Student: The target is the protein translation factor SUI1 homolog from Thermococcus onnurineus: MPRIVNPLDEMLFKEVLKEQQRIRVYIEKARYGKLKTIIEGIDEKEFDLEDIAKKLKAKLACGGTVKKGRIELQGDHREKVKKLLADLGFSEDLIEIE

The starting design is a 67-residue minibinder: SVAELLKRIKEKLEELARLPGGKEVAEHLKKILEEMKKNGYAIPKKLEKLLKAVETIIAIRDARAAQ

Here is the predicted structure of the unmutated complex.
Amino acid sequence: MPRIVNPLDEMLFKEVLKEQQRIRVYIEKARYGKLKTIIEGIDEKEFDLEDIAKKLKAKLACGGTVKKGRIELQGDHREKVKKLLADLGFSEDLIEIE
Amino acid sequence: SVAELLKRIKEKLEELARLPGGKEVAEHLKKILEEMKKNGYAIPKKLEKLLKAVETIIAIRDARAAQ
């Protein structure tokens, strides 16, 4: 079955696909009264969540992990994450801060 | 032609940048265009694919604005 194997075509397809990702960003309580920021809704079949998390952790200078299709970041970074995801090409209009 | 396609892509990127939330994505696509030039991908066939991608993104945003 034909697949998109040309790197440029794949890259352009992924840029269009980013516009369609509906993303939720919200807070969960962690141990000892600490907070973590959860990013949910990015299709892990199409996007490398570990790579995205790595970029976010570097920009925010925080720890974090990817777990069950969600990115978890130490601390409350809701507004900064929205801007950083938009910088990566995701649609700000589809990013909901809860 | 390459020059004509580059002009059309730039015009569409400006259109996208004027849409709500479109400035950041337009700048990202502009970086992709610069990478294409740097790596020898700025040929008509590839530029047409970039133009189509920009037009598709604009269409998605227009559909949302009409809701």
């Amino acid at each position: 079955m034909p697949r998109i194997v040309n790197p440029l075509d794949e890259m352009l397809f992924k840029e269009v696909l980013k516009e369609q990702q509906r993303i939720r960003v919200y807070i969960e309580k962690a141990r000892y009264g600490k907070l973590k920021t959860i990013i949910e809704g990015i299709d892990e079949k199409e996007f490398d969540l570990e790579d995205i998390a790595k970029k976010l952790k570097a920009k925010l200078a925080c720890g974090g992990t990817v777990k069950k299709g969600r990115i978890e970041l130490q601390g409350d970074h809701r507004e900064k994450v929205k801007k950083l995801l938009a910088d990566l090409g995701f649609s700000e209009d589809l990013i909901e801060i809860e | 032609s390459v020059a004509e396609l580059l002009k059309r892509i730039k015009e569409k990127l400006e259109e996208l940048a004027r849409l709500p939330g479109g400035k950041e994505v337009a700048e990202h696509l502009k970086k992709i265009l610069e990478e294409m030039k740097k790596n020898g991908y700025a040929i008509p066939k590839k530029l047409e694919k970039l133009l189509k991608a920009v037009e598709t993104i604009i269409a998605i945003r227009d559909a949302r604005a009409a809701q």

Where do they meet?

Tutor: Binder helices 2 and 3 lie against a target helix bearing hydrophobic L8, L12 and V16 and acidic D9, E15 and E19, and reach the target loop from S91 to L94. All structures and outcomes here are computed predictions, so real binding may differ. Each mutant is built on the best binder so far, the parent.

Student: Which binds more tightly, the parent or a mutant with K49R and R61V?

Tutor: The parent, by a wide predicted margin. On helix 3, K49 forms a salt bridge with target D9, and R61 with target E19 and D93. Valine cannot pair with acids, a plausible cost, but the mutant cannot be placed reliably and neither mutation is isolated.

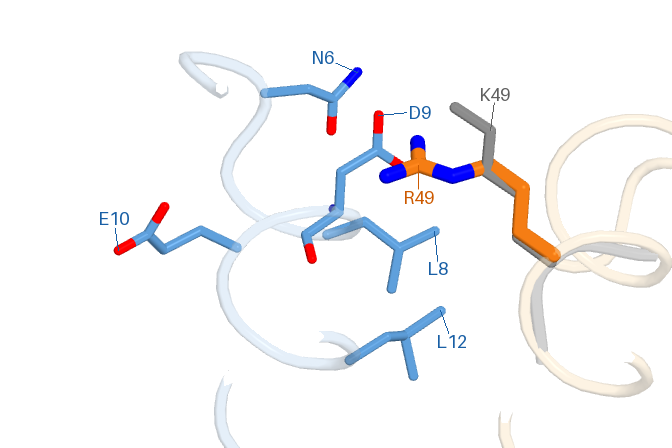
K49R laid onto the parent's pose, with the old side chain gray, the new one orange, and target residues including D9 and L12 blue. Throughout, dashed lines are the polar contacts of just the one model drawn; a bond that most other predictions lack is treated as absent in the text.

Student: Would binding suffer with K46Q and A53G?

Tutor: Yes, it is predicted to weaken. K46 rests against target L8, while A53 grazes target L12 and V16. Glycine may loosen helix 3, which carries both, but the mutant's placement is uncertain and either mutation could be responsible.

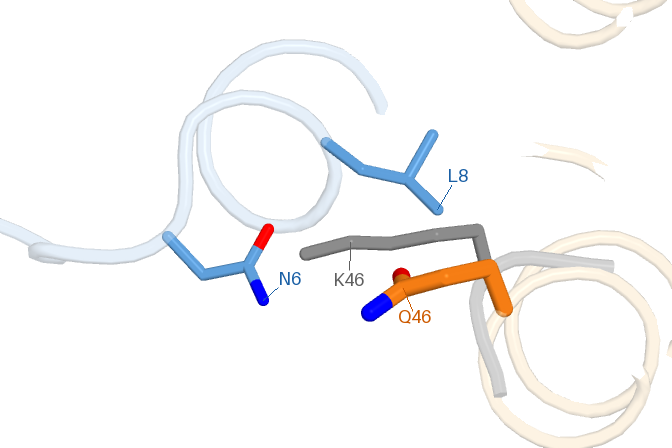
K46Q beside target N6 and L8.

Student: Do K49H and I60V improve binding?

Tutor: No, predicted binding declines. Mostly neutral histidine would poorly replace the salt bridge to target D9, and valine shortens a helix 3 residue skimming target V16, E19 and Q20. No dependable complex emerges to test either idea.

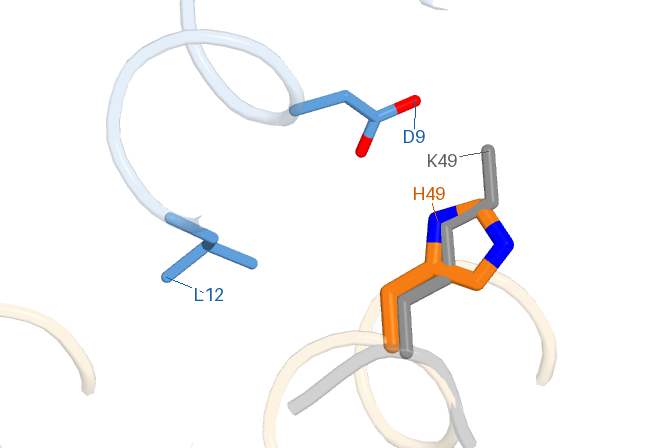
K49H beside target D9 and L12.

Student: Compare R64H with the parent: which binds more tightly?

Tutor: The parent is predicted to, by far. Near the end of helix 3, R64 hydrogen-bonds to the target's E19 backbone and S91, and leans on its L94. The mutant's pose is unresolved, but histidine probably lacks that reach.

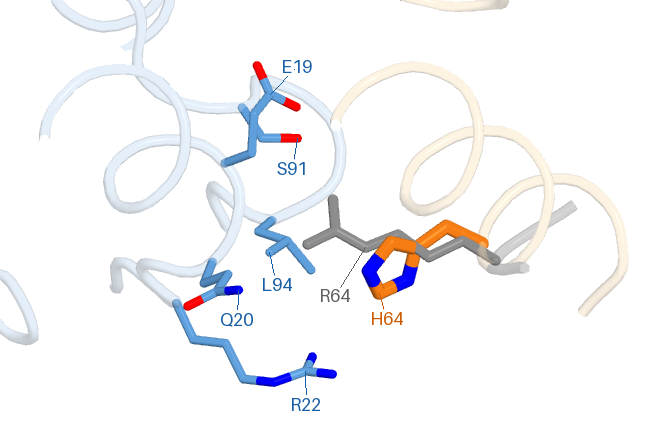
R64H laid onto the parent's pose near target E19, S91 and L94.

Student: If V25Y were made, would binding suffer?

Tutor: Yes, a large loss is expected. V25, on helix 2, only brushes target E19. A rigid aromatic ring may not fit there, though the mutant has no trustworthy pose to show it.

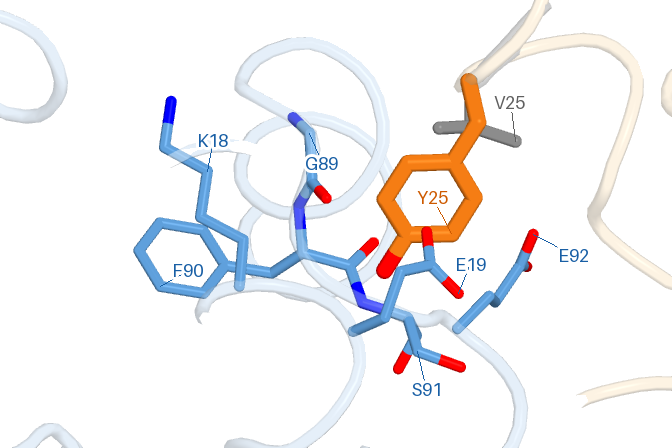
V25Y laid onto the parent's pose near target K18, E19 and G89.

Student: Does L29I improve on the parent?

Tutor: No, predicted binding falls sharply. L29, on helix 2, sits against target E15. Isoleucine branches nearer the backbone, which might disturb that fit or the helix, but its own contacts are uncertain.

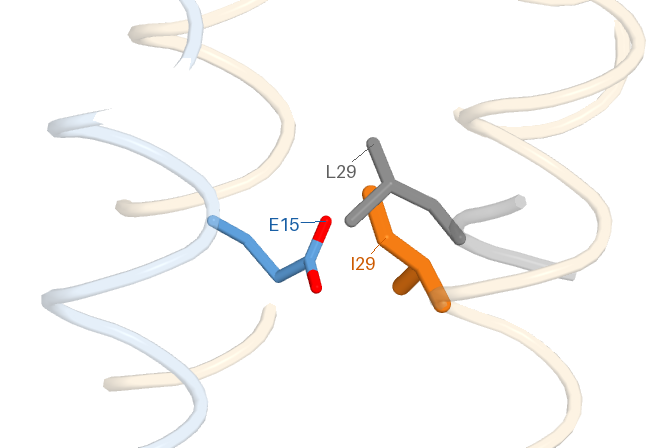
L29I beside target E15.

Student: Which holds more tightly, R64N or the parent?

Tutor: The predictions strongly favor the parent. Asparagine can hydrogen-bond but, like histidine, yields no convincing placement. Spanning target E19 and S91 seems to need arginine's length or charge.

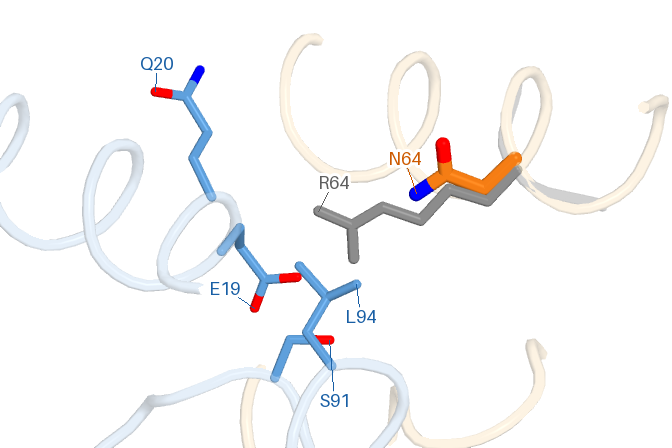
R64N laid onto the parent's pose near target E19, S91 and L94.

Student: Would R61P hurt binding?

Tutor: Yes, severely, in the prediction. Proline cannot keep the salt bridges to target E19 and D93 and probably distorts helix 3. How the mutant would dock is unclear.

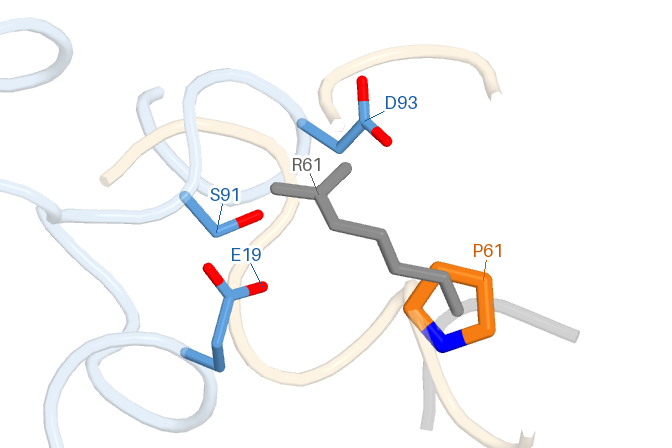
R61P laid onto the parent's pose near target E19, S91 and D93.

Student: Is binding improved by H28N with K49R?

Tutor: No, it is predicted to be far weaker. H28, on helix 2, lies against target E15 and hydrogen-bonds to it. Asparagine may fall short, whereas arginine retains the charge facing target D9. The pose is unreliable, and this pair cannot separate their effects.

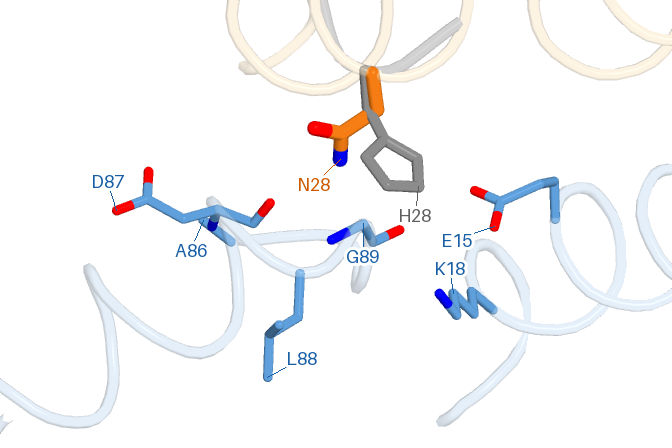
H28N laid onto the parent's pose near target E15, L88 and G89.

Student: Compare E24K plus K49R with the parent: which is tighter?

Tutor: The mutant is predicted to be, and becomes the parent. On helix 2, E24 sits near the like charge of target E92; K24 instead forms a salt bridge with target D87 and touches target A86. R49 preserves the bridge to target D9. Trading repulsion for attraction plausibly helps, though neither mutation can be credited alone.

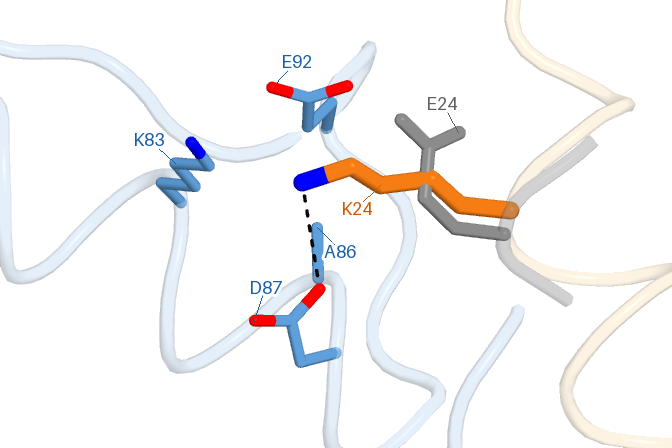
E24K beside target A86, D87 and E92.

Student: Would binding suffer with Y41E?

Tutor: No, predicted binding actually improves, and Y41E is carried forward. Neither residue at this binder loop position touches the target steadily, so the contacts do not explain the gain.

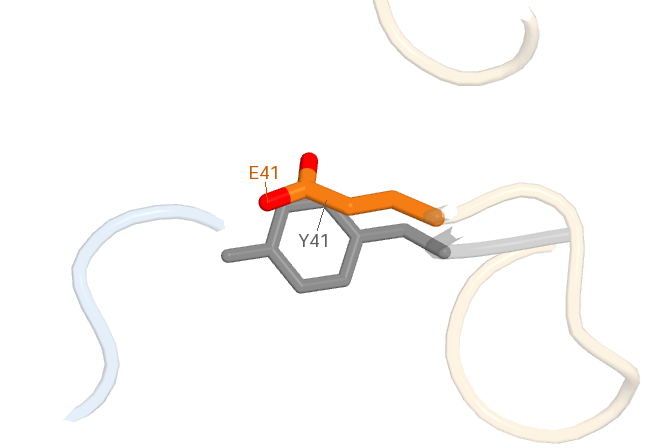
Y41E, with no target residue close enough to draw.

Student: Do V2A and H28N improve binding?

Tutor: No, modelled binding declines. Position 2, on helix 1, has no lasting target contact either way. In this parent, H28 nestles against target E15, L88 and G89, hydrogen-bonding to E15 and the target backbone at D87 and L88. N28 only grazes them. Binder I32 gains contact with target M11 and L12, while binder R61 loses its packing against target E19.

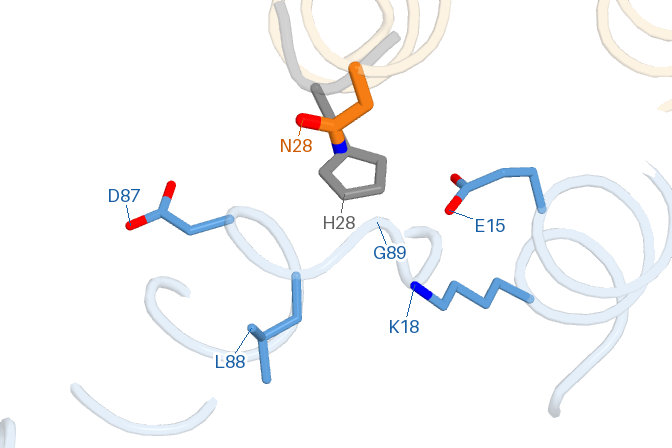
H28N beside target E15, D87, L88 and G89.

Student: Which binds more tightly, H28R or the parent?

Tutor: The parent, by a large computed margin. Arginine forms a salt bridge with target E15 and hydrogen-bonds to the target's G89 backbone, but gives up target D87 and L88. Binder R61 again loses packing. Histidine's fit apparently matters more than added charge.

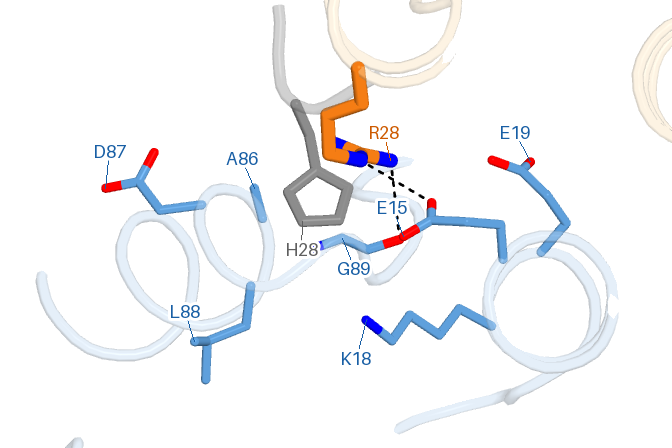
H28R beside target E15, D87, L88 and G89.

Student: If K24E and H28R were made together, would binding suffer?

Tutor: Yes, a steep drop is predicted. E24 loses the salt bridge to target D87. R28 pairs with target E15 but approaches the target's positive K18, and binder R61 loses packing against target E19 and a hydrogen bond to target S91. Both mutations may contribute.

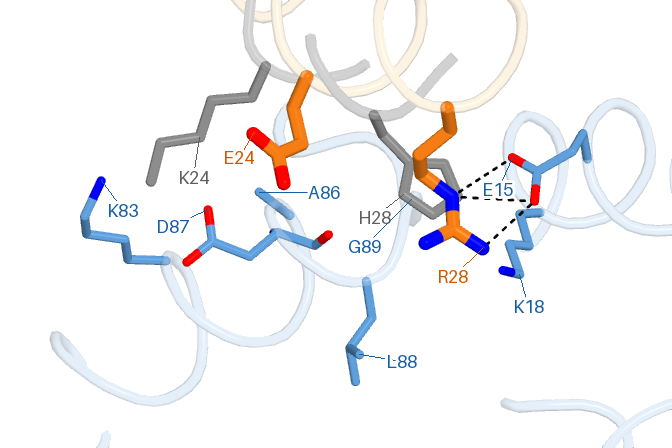
K24E and H28R beside target E15, K18 and D87.

Student: Does I60R improve binding?

Tutor: No, expected binding is far weaker. I60 now rests against target E19 and Q20; arginine hydrogen-bonds to Q20 and touches it, but leaves E19. The polar bond seemingly cannot replace isoleucine's compact packing.

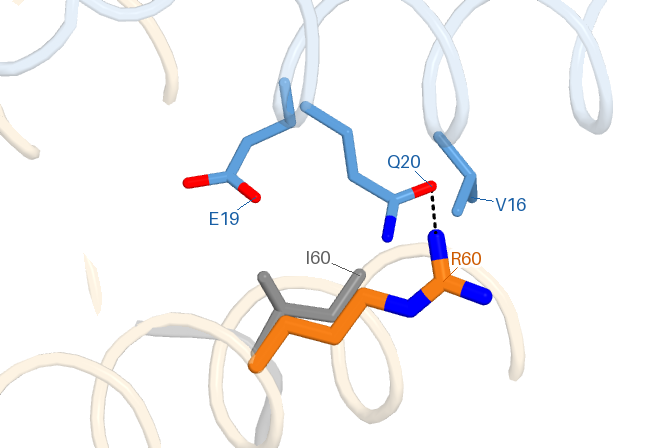
I60R beside target V16, E19 and Q20.

Student: Compare H28N alone with the parent: which is tighter?

Tutor: The parent is predicted to be much tighter. N28 loses histidine's hydrogen bonds and merely skims target D87 and G89. Binder I32 gains target L12, while binder R61 loses packing against target E19. This isolates H28's importance, probably as a link between the target's helix and loop. Why the loss is milder alongside V2A is unclear.

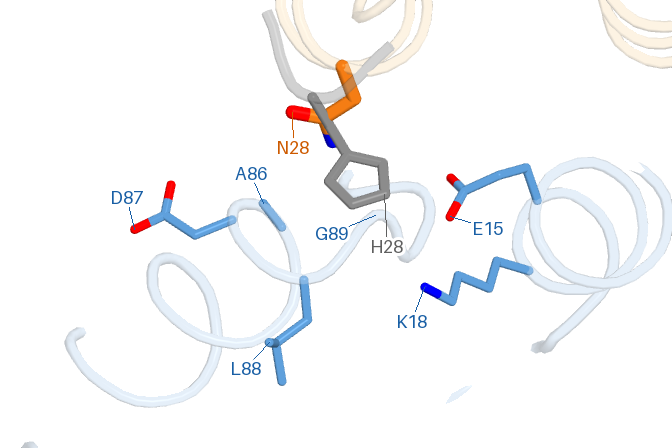
H28N beside target E15, D87 and G89.

Student: Would V25K weaken binding?

Tutor: No, predicted binding improves, making this the parent. Where valine hardly reaches the target, lysine forms salt bridges with its E15 and E19, hydrogen-bonds to its backbone at E15 and G89, and lies along E19 and G89. A flexible, positive chain seems to suit this acidic spot as tyrosine does not. Binder L29 gains contact with target E15, although binder I60 and R61 shed some contacts.

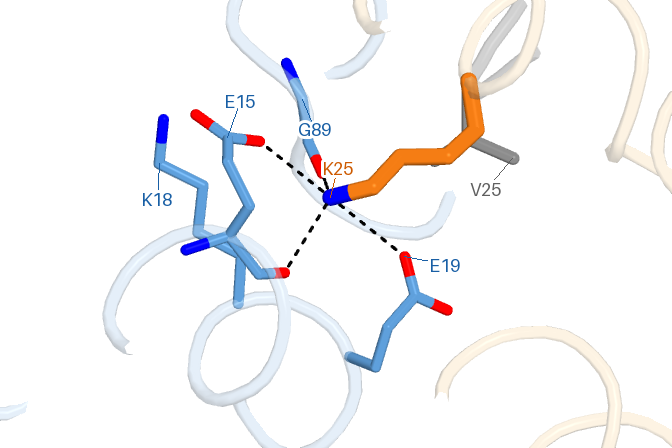
V25K beside target E15, E19 and G89.

Student: Is binding improved by K46R?

Tutor: No, it is predicted to be on a par, so the parent stays. Arginine keeps target L8, touches target N6 and adds a salt bridge to target D9, while binder A53 loses target L12. The changes may cancel.

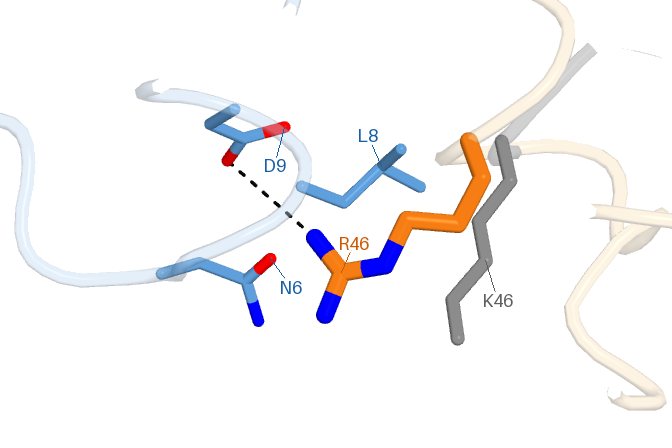
K46R beside target N6, L8 and D9.

Student: Which binds more tightly, the parent or L29G with I60P?

Tutor: The parent, by far, in the prediction. L29 and I60 fit against target E15 and E19, respectively. Glycine and proline likely sacrifice that packing and destabilize their helices, but the mutant has no reliable placement, and their shares are unknown.

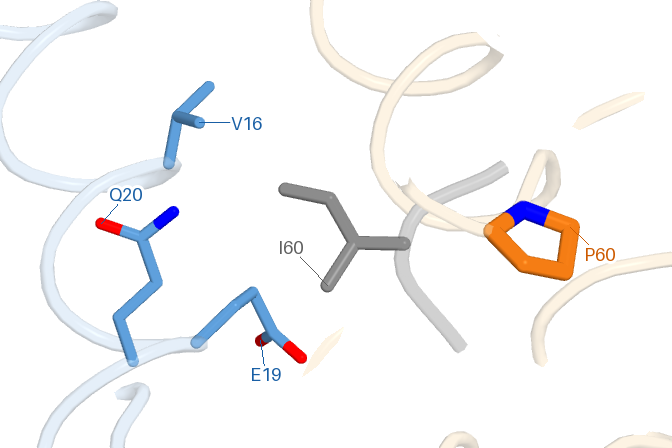
I60P laid onto the parent's pose near target V16, E19 and Q20.

Student: Which design is best overall?

Tutor: The one carrying E24K, V25K, Y41E and K49R, with a confidently modelled interface and far better predicted binding than the start: SVAELLKRIKEKLEELARLPGGKKKAEHLKKILEEMKKNGEAIPKKLERLLKAVETIIAIRDARAAQ

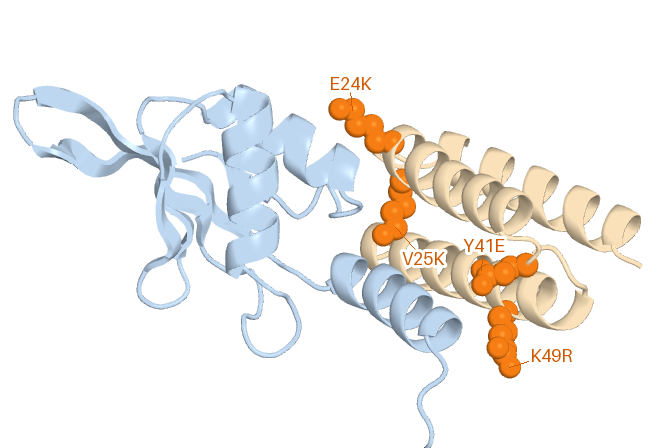
The final complex, with the target pale blue, the binder pale orange and the mutated side chains as orange spheres.

Student: What does this target want from a binder?

Tutor: The predictions favor long, positive side chains placed at the target's acids: binder K24 at D87, K25 at E15 and E19, R49 at D9, R61 at E19, and R64 at E19 and D93. They favor histidine at binder position 28, between target E15 and the backbone around D87.

Close packing completes the modelled interface: binder M36 and K46 against target L8, L50 and A53 against target L12, T56 and I57 against target V16, L29 and I32 against target E15, and I60 against target E19.

They disfavor shortening binder R64, tyrosine at 25, isoleucine at 29, and proline, and possibly glycine, in the contacting helices. Positive charge also has to fit: arginine at 28 or 60 is predicted to cost heavily, and at 46 to gain nothing.